Mutating a minibinder against a thioredoxin domain-containing protein

The binder covers a target surface where a loop bearing two adjacent phenylalanines lies beside a helix of mixed charged and hydrophobic residues. The target is a thioredoxin domain-containing protein from Gammaproteobacteria, and the binder is a helical miniprotein of 65 residues.

Target sequence: MISRKIILIALWCSKSRRVTTLTLLAMLTLCGPSAIAGDGPWPSFTATTLSGEKVHSDKLLGQPTLLILTPSRNAAESTRKWVNALRSKIDQSKYLVRDVLAVDLPFFMSEEDAIGLAKEKVSTRYHDQTWILNSQIIEEALGVVSDSEEAVIVVLDKNGNLVSQVHGMVTMARMSEITDALQSLSTD

Starting binder: SEEEEKEAQLEELKETAGQIENPTPEQQEQIRQTVEEFKPSGDFREFLEIVKVGVEGYMRRKAAQ

Structure prediction before any mutation:
Amino acid sequence: MISRKIILIALWCSKSRRVTTLTLLAMLTLCGPSAIAGDGPWPSFTATTLSGEKVHSDKLLGQPTLLILTPSRNAAESTRKWVNALRSKIDQSKYLVRDVLAVDLPFFMSEEDAIGLAKEKVSTRYHDQTWILNSQIIEEALGVVSDSEEAVIVVLDKNGNLVSQVHGMVTMARMSEITDALQSLSTD
Amino acid sequence: SEEEEKEAQLEELKETAGQIENPTPEQQEQIRQTVEEFKPSGDFREFLEIVKVGVEGYMRRKAAQ
């Protein structure tokens, strides 16, 4: 059973200390009253695809987006369950779907090393829609600690604004929240 | 035995991480944490391979300077 653990182990190994307090204060300052984490623009960020392409979050603009965030290696099982539940129910001709892996690599591991290992476990057809980014970005944007056991599911509208954010076990209620949010954003 | 295999893999992990020369105090802490993470997974070969890829890449990049 060789799977997503390779990247997630590296994330866990380098994350023995949390900087959550300073990150949360910075997020509160940046968000302000009109941009509270539950709505408003999601932060801009850069990432790298498993194909090695540097990408910017502006590539998500123009279509409603479903993000499946894996904040740490401890969330791998949660992510697998959410992916299995969601992918068959989402029309990718209408919505962007991106798998986002938050990493915090130890000094001896480069991003290139991590991508190479991940490519062995991820089907080639998903390499362009699987993004790796620094775990600090997820912590600052979402207030999610790096050792979380739960995937985070995010729905953004075509302008990059947060519409829905869900975490926890896969349930019918949470699935309905996600699909209803996406359907409310469909133009056709 | 299973205990003997785990001990041998732990020693190989320590030896691999020990190839890193003159680590800073922060780097030493990251090495220590990497070795400590070995115990939870139960997939010792996969974890050891991850560390080997990282350390070998680091040594190659360092040698190219």

Binder residues I20, Q27, Q30, I31, T34, V55 and Y58 gather around the target's F107 and F108, while I50, V53 and R61 meet the helix carrying its D113 and L117. All structures and binding outcomes here are computed, not measured. Each candidate is compared with the baseline, the best design so far.

1. Problem: Binder R61, in helix 3, hydrogen-bonds to the backbone of target F108 and forms a salt bridge with D113. Should we worry that R61V might wreck binding? Solution: Yes, binding is predicted to worsen. No reliable pose emerges, probably because the short, nonpolar valine can supply neither interaction.

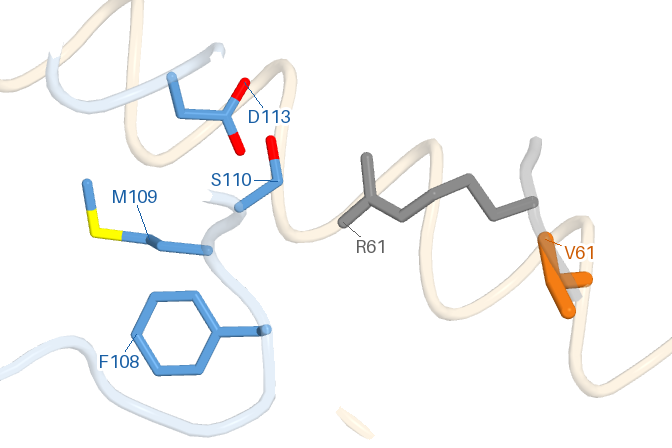
R61V near target F108, M109, S110 and D113, with the old side chain gray, the new one orange and target residues blue. Throughout, dashed lines are the polar contacts of just the one model drawn; some don't hold up in repeat predictions, and the text doesn't count them.

2. Problem: Binder I20, in a loop, rests against target F107 and F108, and I50, in helix 3, against L117. Does I20Y+I50F make the binder less effective? Solution: Yes, it is predicted to be less effective. Its placement becomes uncertain. The rings may be too bulky, though either mutation could be responsible.

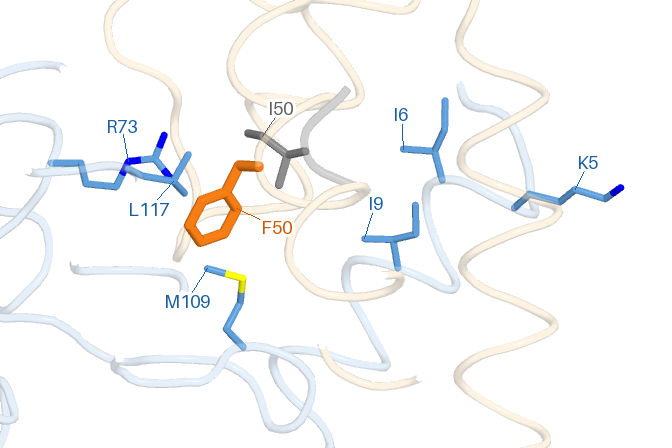
I50F with target residues including R73, M109 and L117.

3. Problem: Binder D43 lies in a loop, without a lasting target contact. Should D43S be considered a downgrade? Solution: Yes, a predicted downgrade. The complex cannot be modelled with confidence, and the contacts do not explain why.

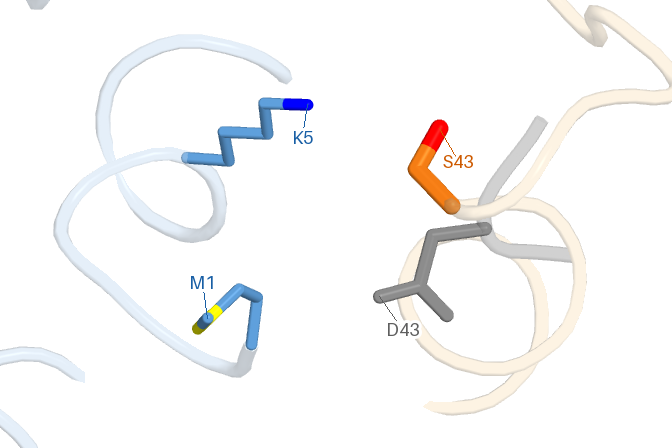
D43S laid onto the baseline's pose, with target M1 and K5.

4. Problem: Binder Q27, in helix 2, touches target F107, and V53, in helix 3, touches D113 and L117. Is there reason to fear Q27D+V53A? Solution: Yes, binding is expected to suffer. No dependable pose is found. Both side chains become shorter and may fall short of their partners, but their effects cannot be separated.

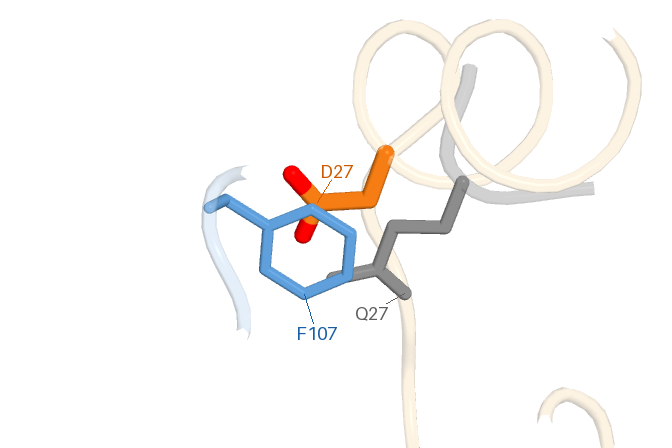
Q27D with target F107.

5. Problem: In binder helix 2, I31 leans on target F107 and E37 on W12. Does I31V+E37F leave a less effective binder? Solution: Yes, less effective in the prediction. The binder has no well-defined position. Lost packing at 31 or added bulk at 37 could account for this.

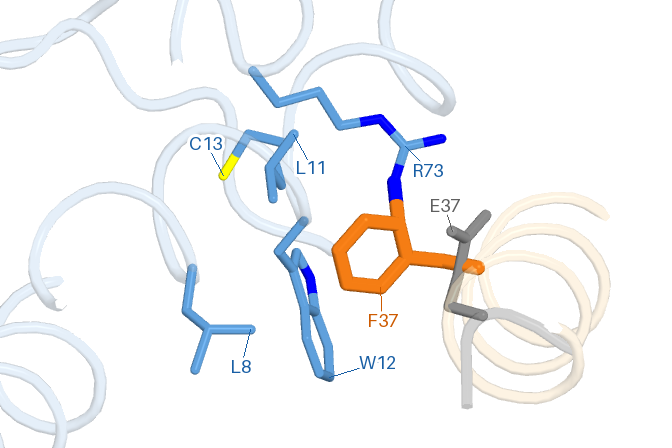
E37F with target L8, L11, W12, C13 and R73.

6. Problem: In binder helix 2, Q30 lies against target F107 and hydrogen-bonds to its backbone, while Q33 grazes S16. Would Q30E+Q33E be a step down? Solution: No, it is computed to be a lateral move, so the baseline stays. The pose shifts and E33 has no regular partner, but E30 keeps both interactions, plausibly because glutamate matches glutamine's shape and also accepts hydrogen bonds.

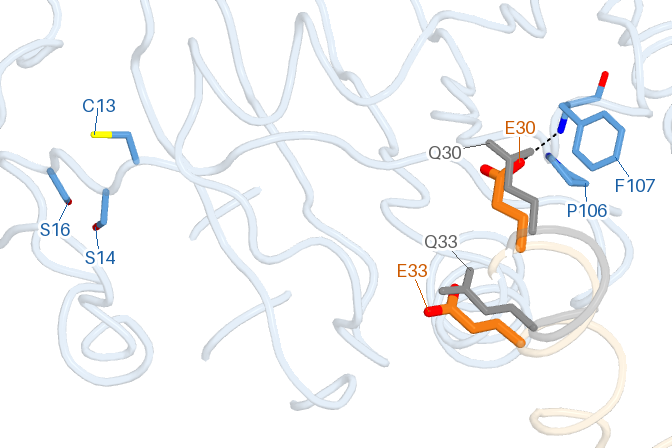
Q30E+Q33E with target residues including S16, P106 and F107.

7. Problem: Should we be concerned about I31V alone, which trims a binder helix 2 residue touching target F107? Solution: Yes, predicted binding weakens. With no trustworthy pose, we can only infer that isoleucine's extra carbon fills space against the ring. This mutation could suffice to explain candidate 5.

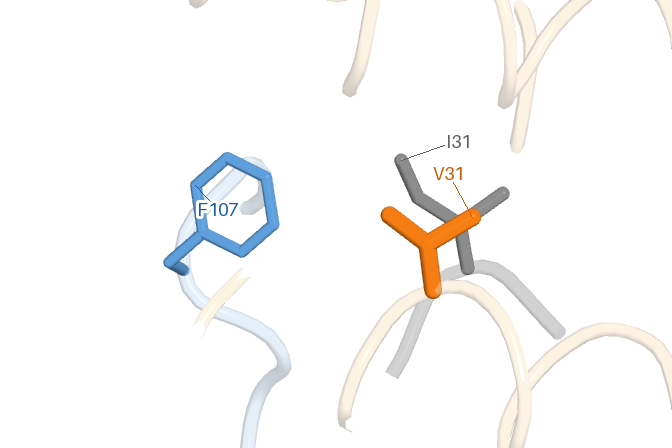
I31V with target F107.

8. Problem: Binder A17, in helix 1, makes no consistent contact, while Q27 touches target F107. Does A17L+Q27E render the binder less effective? Solution: No, it is predicted to be more effective and becomes the baseline. L17 reaches target F108 and E27 stays against F107, while the pose shifts and binder V53 leaves D113. Leucine's added hydrophobic contact is a plausible cause, but neither mutation is tested alone.

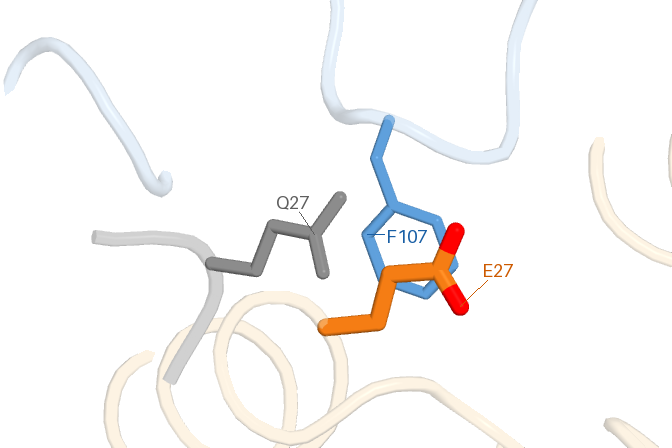
Q27E with target F107.

9. Problem: In this baseline, binder T34 in helix 2 no longer touches the target consistently. Does T34I count as a downgrade? Solution: No, predicted binding is about level, and the mutation is not kept. I34 meets target W12 in a shifted pose, so an extra hydrophobic contact apparently need not help.

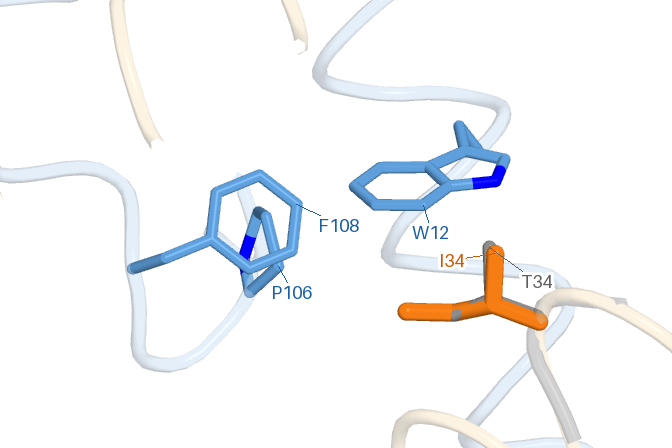
T34I with target W12, P106 and F108, the old binder laid onto the new pose.

10. Problem: Binder E29, in helix 2, has no regular target partner. Need we worry about E29N? Solution: No, it seems to leave modelled binding alone, and the baseline stands. N29 also lacks a partner, which may explain the tolerance, although the pose moves and binder Q30 loses its hydrogen bond to target F107.

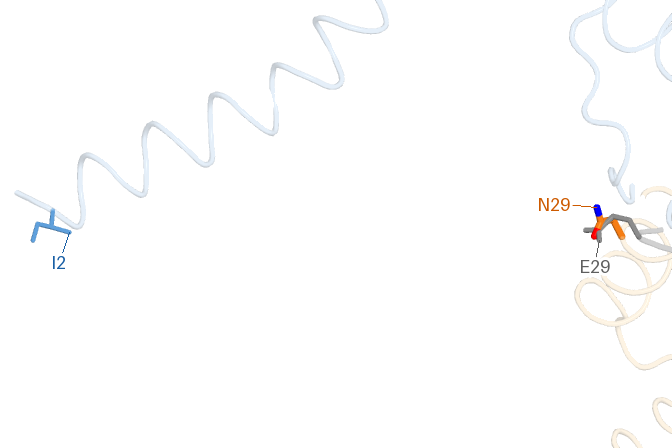
E29N with target I2.

11. Problem: The binder's loop residue I20 touches target F107 and F108. Does I20F make binding less effective? Solution: Yes, according to the prediction. F20 still touches both rings, but the pose changes and binder Q30 loses its backbone hydrogen bond. Candidate 10 tolerates that loss, so a poor fit of the larger side chain seems the likelier cause.

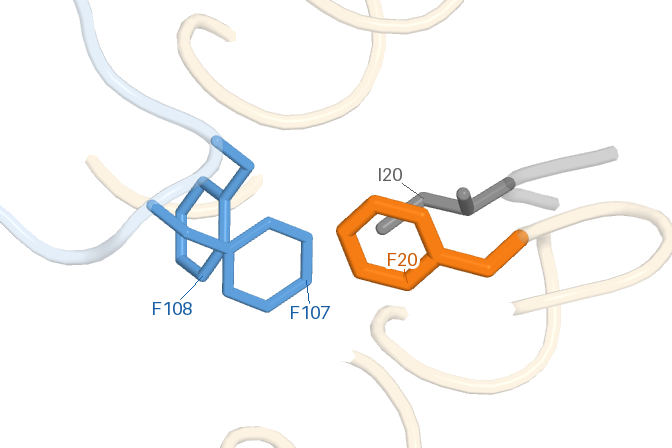
I20F with target F107 and F108.

12. Problem: In binder helix 3, E46 forms a salt bridge with target K121, and V51 sits against F108. Is E46Y+V51Y a downgrade? Solution: Yes, a computed downgrade. In the altered pose Y46 only brushes K121, while Y51 remains on F108. The lost charge pair, crowding at 51, or both may be responsible.

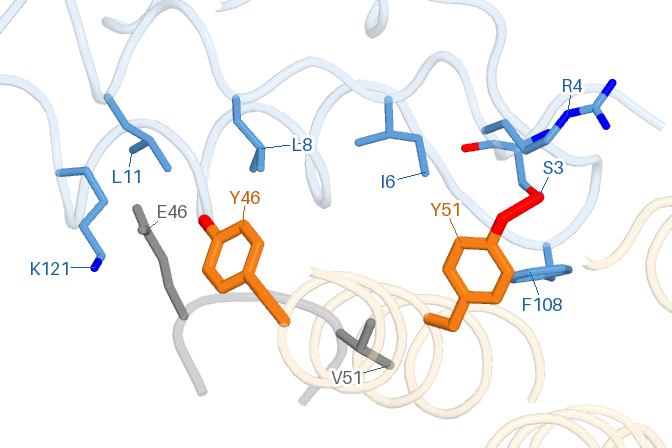
E46Y+V51Y with target residues including F108 and K121.

13. Problem: Binder E49, in helix 3, has no persistent contact. Should we fear the charge reversal E49R? Solution: No, it is expected to enhance binding and joins the baseline. R49 forms a salt bridge with target E120. The pose adjusts, bringing binder V53 against target L117 and binder E46 near the like-charged E120. The new attraction and packing probably outweigh that repulsion.

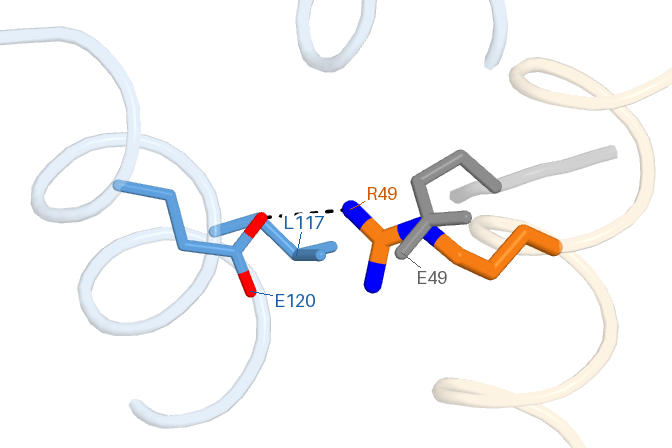
E49R with target L117 and E120.

14. Problem: Binder I20 touches target F107 and F108, and R49 pairs with E120. Is the binder less effective with I20F+R49Y? Solution: Yes, it is modelled as less effective. Y49 lies against L117 and E120, hydrogen-bonding to the latter. As the pose shifts, F20 loses regular contact, binder E27 leaves F107, and binder E46 moves away from E120. Losing the salt bridge may hurt, but I20F is already unfavorable alone, so tyrosine's share is unclear.

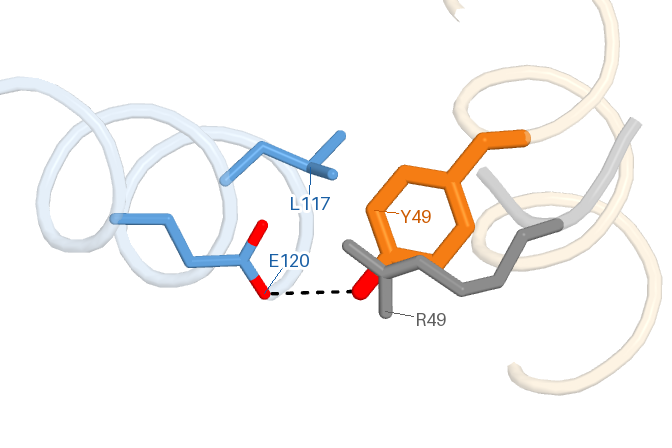
R49Y with target L117 and E120.

15. Problem: Binder K39 and P40, in helix 2, make no sustained target contact. Should K39L+P40E be judged a downgrade? Solution: No, it is a predicted upgrade and becomes the baseline. The pose shifts, yet neither new residue engages the target, so contacts offer no explanation. Replacing proline might steady the helix, though the mutations are not tested separately.

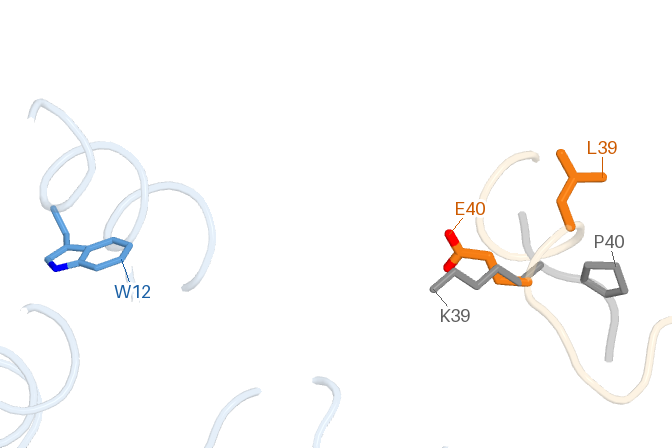
K39L+P40E with target W12.

Candidate 15 is the best design overall, carrying A17L+Q27E+K39L+P40E+E49R. It is predicted to bind far better than the start, with a confidently modelled interface.

Final binder: SEEEEKEAQLEELKETLGQIENPTPEEQEQIRQTVEEFLESGDFREFLRIVKVGVEGYMRRKAAQ

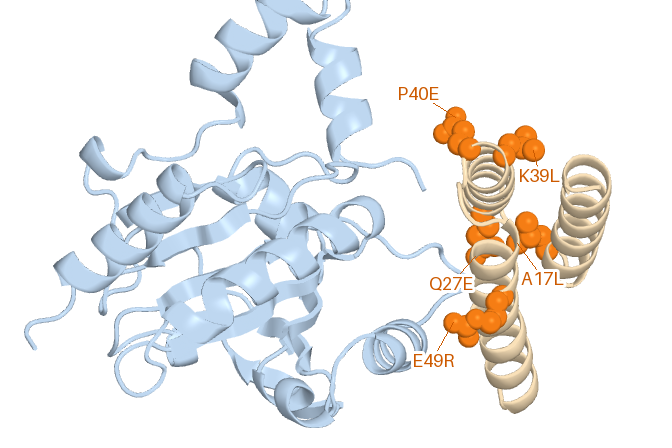
The final complex, with the target pale blue, the binder pale orange and side chains that differ from the start as orange spheres.

The predictions favor a close hydrophobic fit around target F107 and F108, supplied by binder L17, I20, I31, V51, V55 and Y58. Beside F107, they accept glutamine or glutamate at binder positions 27 and 30. Along the target helix, they favor arginines at binder positions 61 and 49, paired with D113 and E120, while I50 and V53 cover L117. Away from the contacts, they prefer keeping binder D43 and taking L39 and E40 together.

They argue against an aromatic ring at binder position 20 and against valine at 31 or 61. Less certainly, because these mutations come only in pairs, they discourage shortening 27 and 53 or placing aromatics at 46, 49, 50 and 51.